Q: What is the target, and where does the antibody meet it?

A: It is an acyl carrier protein from Actinomycetes. The site is mostly helical, with exposed leucines and valines among arginines and acidic residues. Every complex described here is a computed model, and every outcome is a prediction rather than a measurement.

Q: The target sequence is: MSADRPDSGVDLIADILADLLDLESEQVTADTPLTAIDGWDSVNALRVLVYLERSSGASVDYERFTAATTVADLAALVAPVPANEGPVR

The starting antibody Fv, numbered sequentially along each chain, is: VH: QVQLVQSGAEVKKPGASVKVSCKASGYNFTEYLINWVRQATGQGLEWMGWILPINGDTGYAQKFQGRVTMTRNTSISTAYMELSSLRSEDTAVYYCAREELLTPDPYFDYWGQGTTVTVSS VL: QSVLTQPPSVSAAPGQKVTISCSGSSSNIGSSGFSWYQQLPGTAPKLLIYDNNKRPSGIPDRFSGSKSGTSATLGITGLQTGDEADYYCGTGDKSEPRSTVFGGGTKLTVL

Predicted starting complex, target first:
């Protein structure tokens, strides 16, 4: 049973980082600290932010973005709510 | 329409400072870098540095480190470049240019009209 | 020592093709893509080519670009008198993170 799929937001962030920073996708996991990413700096952070905004069509909260410390934190900024599954209380 | 409109021509004496403005319109000012490039008469283009308008971070060419300061005011979508301790060799046209972020490589898709700075004794 | 070297001038007749070279030093030029700029007399530079071979909207397909190793080439076909300008290559310098370096420029004369 594949009930626990990986966070699709984390996979999106990993793909963005691979594309923008020439990283191998295997270097990036949900727990990866952003400061451990080779090439992470203020310019590359903005490139990721703008990429997220353009791909999602929605504005990303800059304060939440700058507070992020891991890949999972970035994924949380754009992770979709699984509304069609309905809430399991 | 993306536009970058720069301040007018300046004449300065050696040792003075100059501050050039670059007002952006037609796009989200905080989503792109602004670069400064200069060109002396009959010479090529010389990159001076960039500013990241969302937070004010900068990167300066080593040649200008210590003499150049780049700032911005996001409420009026304006970038500034200040060059101090001017010499006659600083006589040039100074351009601001917008840099696209989403490709991995630098390129400057829109340029201001240029600001002539003349340094003479 | 120039990081990017361009010929000082090139010329060709209307309707012909010309190429402009941009030779980079291997110590300074890596995987970064090249851009090309046209500067008409008395005007600001204008982007012609980015990421080695891509054209922004509004640039006709008679302008083309390529990269081979640390060198780049701008091609212009169907030359027009309005193409008379200075042409600059630009790219990132791997020895200075997030920097840009330009070639010395090439004056194109259409005769």
């Amino acid at each position: 049973m594949s009930a626990d799929r990986p966070d699709s937001g984390v996979d999106l962030i990993a793909d963005i980082l691979a594309d923008l920073l020439d990283l191998e996708s295997e270097q990036v996991t949900a727990d990866t600290p952003l400061t451990a990413i080779d090439g992470w700096d203020s310019v590359n952070a903005l490139r990721v932010l703008v990429y997220l905004e353009r791909s999602s069509g929605a504005s990303v909260d800059y304060e939440r973005f700058t507070a992020a410390t891991t890949v999972a934190d970035l994924a949380a900024l754009v992770a979709p709510v699984p509304a069609n599954e309905g809430p399991v209380r | 329409q993306v536009q970058l409109v720069q301040s007018g021509a300046e004449v300065k004496k050696p040792g003075a400072s100059v501050k050039v403005s670059c007002k952006a319109s037609g796009y989200n000012f905080t989503e792109y870098l602004i670069n400064w490039v200069r060109q002396a008469t009959g010479q090529g283009l010389e990159w001076m540095g960039w500013i990241l308008p969302i937070n004010g971070d900068t990167g300066y060419a080593q040649k200008f480190q210590g003499r150049v300061t780049m700032t911005r005011n996001t409420s009026i979508s304006t970038a500034y470049m200040e060059l101090s301790s001017l010499r006659s060799e600083d006589t040039a046209v100074y351009y601001c240019a917008r840099e696209e972020l989403l490709t991995p490589d630098p390129y400057f898709d829109y340029w201001g009209q240029g600001t002539t700075v003349t340094v003479s004794s | 020592q120039s990081v990017l070297t361009q010929p000082p001038s090139v010329s060709a007749a209307p309707g012909q093709k010309v190429t402009i070279s941009c030779s980079g030093s291997s110590s300074n030029i890596g995987s970064s893509g090249f851009s090309w700029y046209q500067q008409l007399p008395g005007t600001a530079p204008k982007l012609l080519i980015y990421d080695n071979n891509k054209r922004p909207s509004g640039i006709p397909d008679r302008f083309s670009g390529s990269k081979s190793g640390t060198s780049a080439t701008l091609g212009i076909t169907g030359l027009q008198t309005g193409d008379e300008a200075d042409y600059y290559c630009g790219t990132g310098d791997k020895s200075e993170p997030r920097s840009t370096v330009f070639g010395g420029g090439t004056k194109l004369t259409v005769l």

What does heavy-chain Leu102 to Asp do?

A: Predicted affinity increases, and this design becomes the template, the basis for further mutations and comparisons. In CDR-H3, leucine lies against target Val50, Tyr51 and Arg54, while aspartate only grazes Arg54. A polar residue may suit that arginine's surroundings, though the contacts alone don't explain the gain.

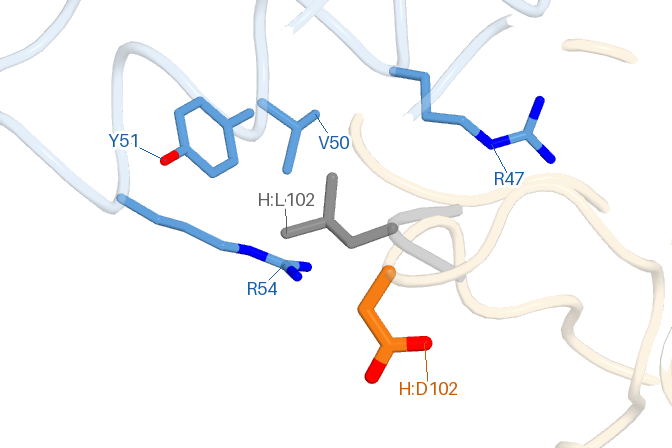
Heavy-chain Leu102 (gray) to Asp (orange), with target Arg47, Val50, Tyr51 and Arg54 in blue. Each close-up shows one of several predicted models, with close polar atoms joined by dashes; the text follows the consensus of the predictions, so the two can differ.

Q: What about heavy-chain Glu31 to Asn with Glu99 to Trp?

A: The pair is expected to hurt, so the template stays. In CDR-H1, Asn31 replaces a like-charge encounter with target Glu53 by a hydrogen bond, which looks favorable. In CDR-H3, however, Trp99 makes no lasting target contact and removes an acid near target Arg47. That may be the cost, but the effects aren't separated.

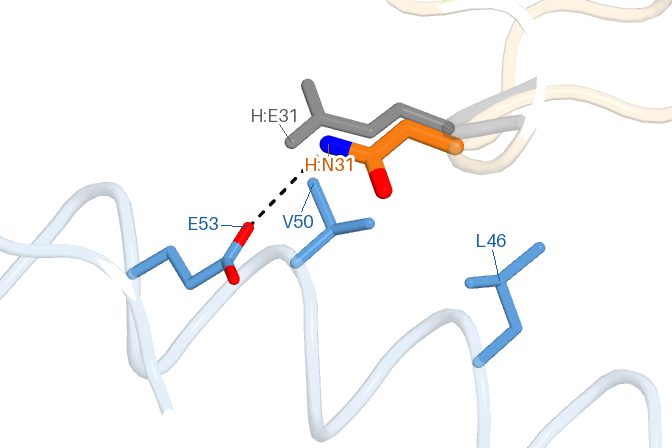
Heavy-chain Glu31 to Asn, with target Leu46, Val50 and Glu53.

Q: And heavy-chain Ile54 to Tyr, Glu100 to Asp and Leu101 to Arg?

A: Predicted binding is far weaker. In the template, Ile54 touches target Leu46 and Tyr62, Glu100 forms a salt bridge with target Arg54, and Leu101 rests on target Leu46 and Arg47. The variant cannot be placed reliably, so its contacts are unknown. An arginine beside target Arg47 is one plausible problem.

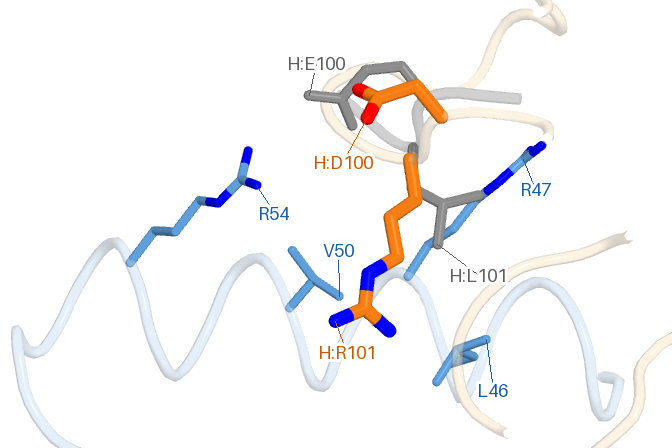
Heavy-chain Leu101 to Arg and Glu100 to Asp, with target Leu46, Arg47, Val50 and Arg54.

Q: Suppose heavy-chain Leu52 to Tyr comes with light-chain Ser31 to His and Arg98 to Asp?

A: That is predicted to be very damaging, again with no dependable binding geometry. In the template, Leu52 fits against target Ser42, Val43 and Leu46, while Ser31 hardly reaches the target. Arg98, in CDR-L3, forms a salt bridge with target Asp41, so aspartate could turn attraction into repulsion, though no single mutation can be blamed.

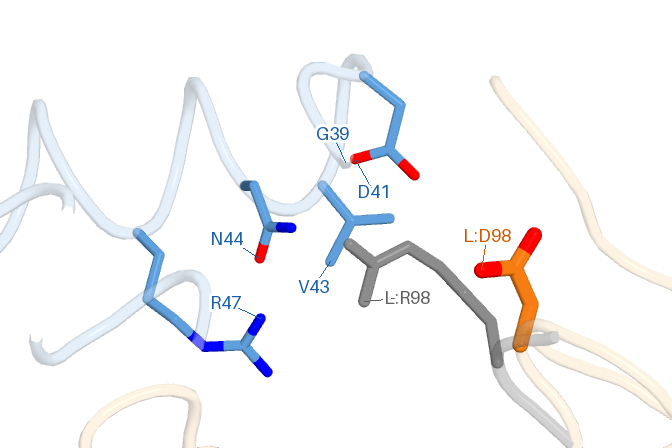
Light-chain Arg98 to Asp, overlaid on the template's pose, with target Asp41, Val43 and Asn44.

Q: How does heavy-chain Leu101 to Tyr fare alone?

A: Predicted affinity decreases. Tyrosine keeps the contacts with target Leu46 and Arg47 and adds Val50, but the backbone hydrogen bond to Arg47 passes from this position to heavy-chain Pro104. The larger ring may force CDR-H3 to sit less comfortably.

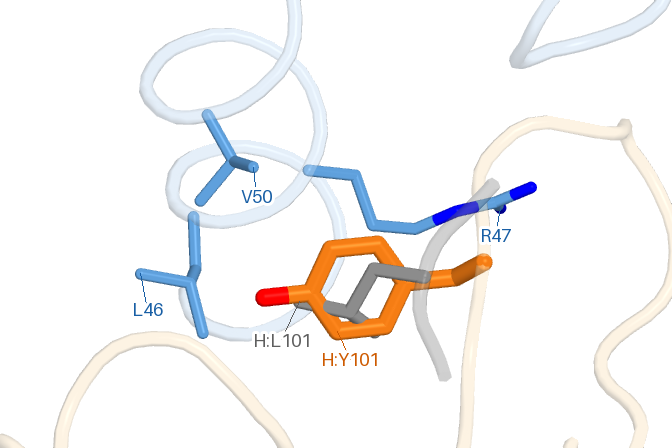
Heavy-chain Leu101 to Tyr, with target Leu46, Arg47 and Val50.

Q: What of heavy-chain Glu99 to Tyr, Leu101 to Ile and Pro104 to Gln?

A: This design is expected to be a weaker binder. Isoleucine preserves leucine's contacts, and heavy-chain Asp102 gains a salt bridge to target Arg54. But Tyr99 removes the acid near target Arg47, and Gln104 loses proline's glancing contacts with target Asp19 and Leu20. Either loss could matter, as could a change in loop shape.

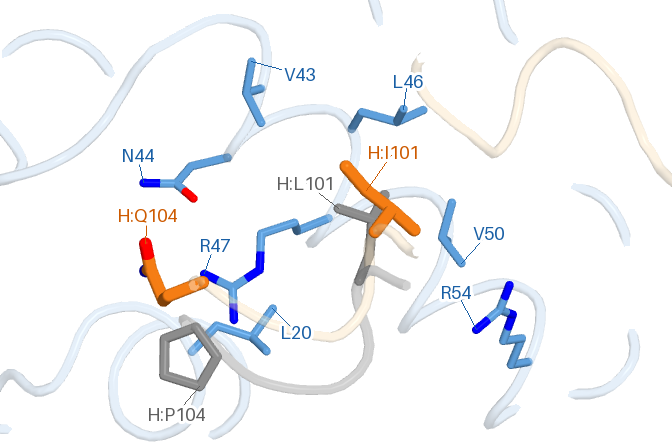
Heavy-chain Leu101 to Ile and Pro104 to Gln, with target Leu20, Leu46 and Arg47.

Q: And heavy-chain Thr103 to Gln with light-chain Arg98 to His?

A: Predicted binding is stronger, and both mutations enter the template. Gln103 keeps threonine's backbone hydrogen bond to target Arg47. His98 still lies against target Asp41 and Val43, trading the Asp41 salt bridge for a hydrogen bond and losing one to Asn44. It also removes a positive charge near Arg47, which may outweigh those losses.

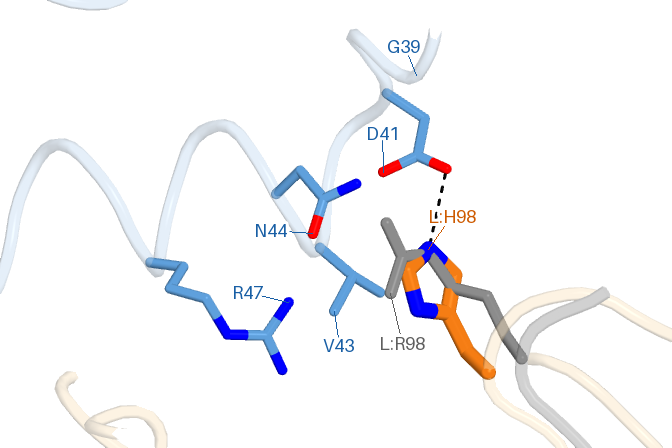
Light-chain Arg98 to His, with target Asp41, Val43, Asn44 and Arg47.

Q: What happens with the reversal, heavy-chain Gln103 to Thr?

A: It is predicted to be tolerated, with essentially no change, and the template keeps glutamine. Both residues bond to target Arg47 through the backbone, so the side chain seems to matter little. This points to light-chain His98 as the source of the previous gain.

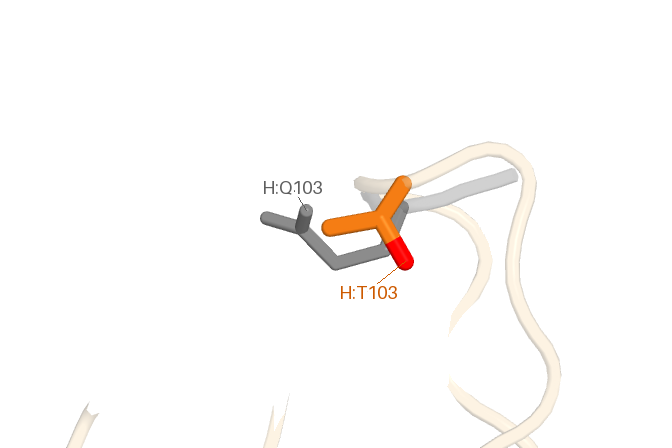
Heavy-chain Gln103 to Thr, with no target residue near enough to draw.

Q: How about heavy-chain Thr30 to Asn, Tyr32 to Trp and Glu100 to Lys?

A: Together they are expected to hurt. Position 30 only brushes target Leu46 either way. Trp32 loses tyrosine's hydrogen bond to target Arg54, and Lys100 replaces the salt bridge to that arginine with a like charge. Poorer pairing with Arg54 is the likely cause.

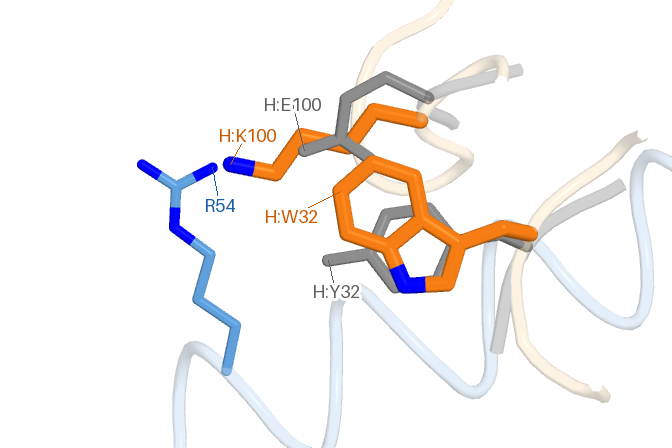
Heavy-chain Tyr32 to Trp and Glu100 to Lys, with target Arg54.

Q: And heavy-chain Glu100 to Trp by itself?

A: Predicted binding is weaker. Tryptophan gives up the salt bridge and merely skims target Arg47 and Arg54. Heavy-chain Glu31 and Asp102 engage Arg54 instead, while heavy-chain Leu33 loses contact with target Val43. Those substitute contacts apparently cannot make up for Glu100.

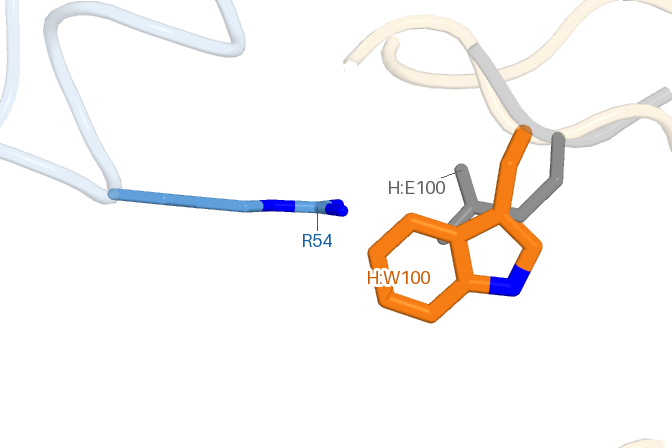
Heavy-chain Glu100 to Trp, with target Arg54.

Q: What does heavy-chain Ile54 to Gln do?

A: Predicted affinity decreases sharply. Isoleucine, in CDR-H2, nestles against target Leu46 and Tyr62. Glutamine retains only Tyr62, and the antibody shifts on the target. A polar amide seems a poor match for this hydrophobic patch.

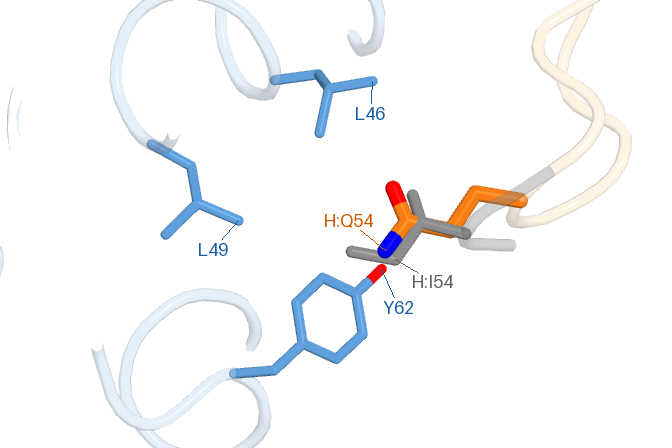
Heavy-chain Ile54 to Gln, with target Leu46, Leu49 and Tyr62.

Q: And heavy-chain Leu52 to Trp, in the same loop?

A: That design is expected to be a much weaker binder. Leucine contacts target Ser42 and Leu46, whereas tryptophan contacts Leu46 and Arg47. Heavy-chain Tyr32, Leu33 and Asp57 also lose their respective contacts with target Arg54, Val43 and Ser42. The ring is probably too bulky to let the surrounding interface close.

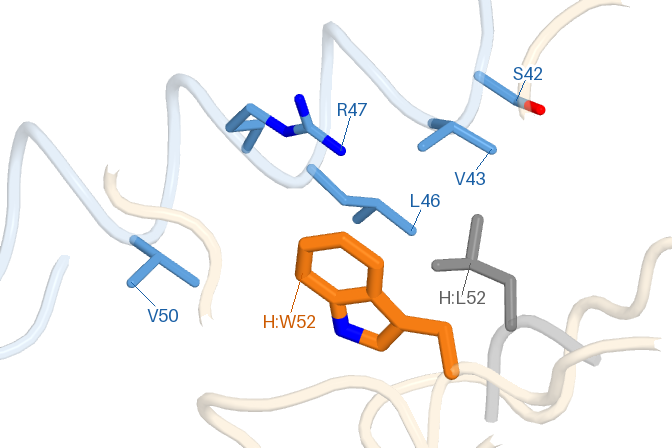
Heavy-chain Leu52 to Trp, with target Ser42, Val43, Leu46 and Arg47.

Q: What about heavy-chain Asp57 to Asn with light-chain His98 to Ile?

A: They are predicted to be severely damaging. In the template, Asp57 hydrogen bonds to target Ser42, and His98 to target Asp41. An isoleucine side chain cannot make such a bond, but without a trustworthy model of the new complex, the cause remains uncertain.

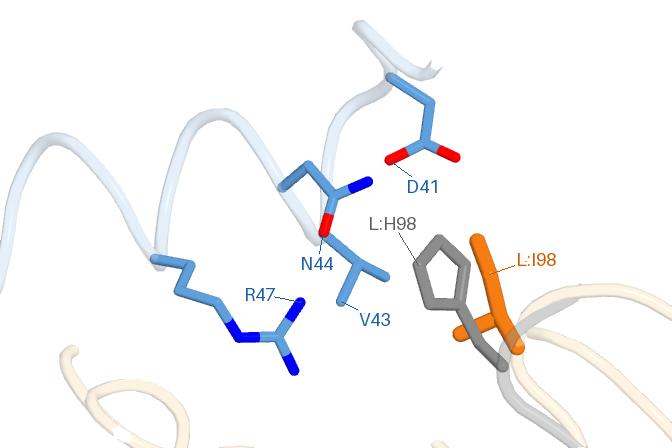
Light-chain His98 to Ile, overlaid on the template's pose, with target Asp41, Val43 and Asn44.

Q: And heavy-chain Glu31 to Arg, Asp102 to Asn and Gln103 to Thr?

A: These are expected to help, and all join the template. Where Glu31 faces a like charge in target Glu53, Arg31 forms a salt bridge, keeping contact with target Val50 and adding Leu49. Asn102 settles against target Val50 and Arg54, where aspartate scarcely makes contact. Thr103 keeps the backbone bond and makes little difference alone, so the gain probably comes from Arg31, Asn102 or both.

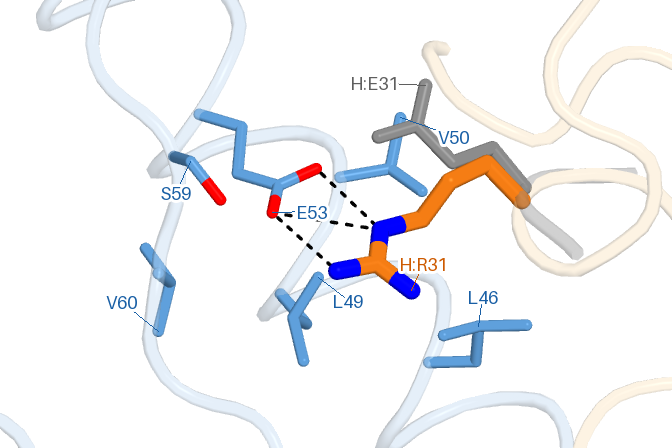
Heavy-chain Glu31 to Arg, with target Leu49, Val50 and Glu53.

Q: How does light-chain His98 to Tyr fare?

A: Predicted binding is weaker, so histidine stays. Tyrosine keeps the contacts with target Asp41 and Val43 and adds a hydrogen bond to Asn44, but heavy-chain Asn102 comes away from target Arg54. The larger ring may gain locally at the expense of the overall fit.

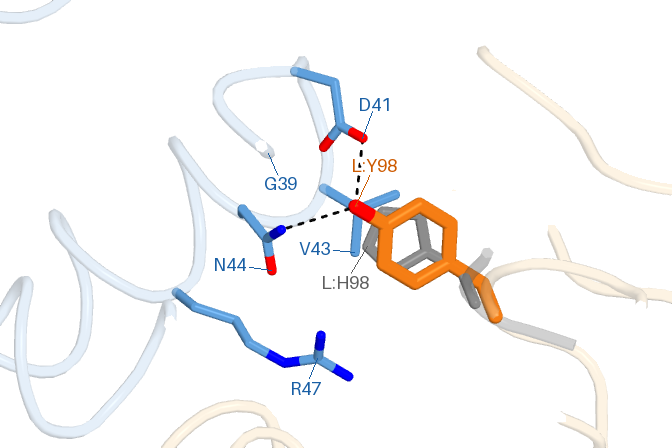
Light-chain His98 to Tyr, with target Asp41, Val43 and Asn44.

Q: Which design comes out best overall?

A: The one that differs from the start by heavy-chain Glu31 to Arg and Leu102 to Asn, plus light-chain Arg98 to His. Its predicted binding is far stronger than the starting design's, and its interface is modeled with confidence.

Its sequence is: VH: QVQLVQSGAEVKKPGASVKVSCKASGYNFTRYLINWVRQATGQGLEWMGWILPINGDTGYAQKFQGRVTMTRNTSISTAYMELSSLRSEDTAVYYCAREELNTPDPYFDYWGQGTTVTVSS VL: QSVLTQPPSVSAAPGQKVTISCSGSSSNIGSSGFSWYQQLPGTAPKLLIYDNNKRPSGIPDRFSGSKSGTSATLGITGLQTGDEADYYCGTGDKSEPHSTVFGGGTKLTVL

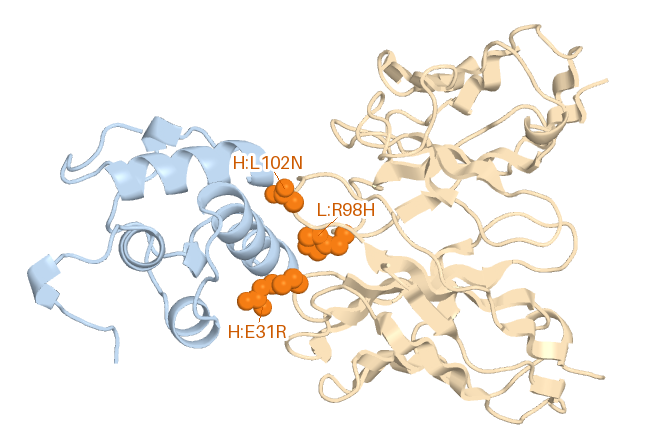
The final complex, with the target pale blue, the antibody pale orange and side chains that differ from the start as orange spheres.

Q: So what does this target want from a binder?

A: The predictions favor a closely fitted hydrophobic center. Heavy-chain Leu33 and Trp50 cover target Val43, heavy-chain Leu52 and Leu101 cover target Leu46, and heavy-chain Ile54 meets target Tyr62. Medium-sized aliphatic side chains fare best among those tried at 52, 54 and 101.

Around that center, they favor complementary charges: heavy-chain Glu99, Glu100 and Arg31 pair with target Arg47, Arg54 and Glu53, respectively. Heavy-chain Tyr32 and Asp57 add hydrogen bonds to target Arg54 and Ser42. A small polar residue suits heavy-chain 102, heavy-chain 103 accepts threonine or glutamine, and histidine at light-chain 98 bonds to target Asp41 without bringing a full positive charge near Arg47.

They disfavor large aromatics at heavy-chain 52 and 101, a polar amide at heavy-chain 54, losing heavy-chain Glu100, and tyrosine at light-chain 98. An added contact is not expected to help if it unsettles the rest of the interface.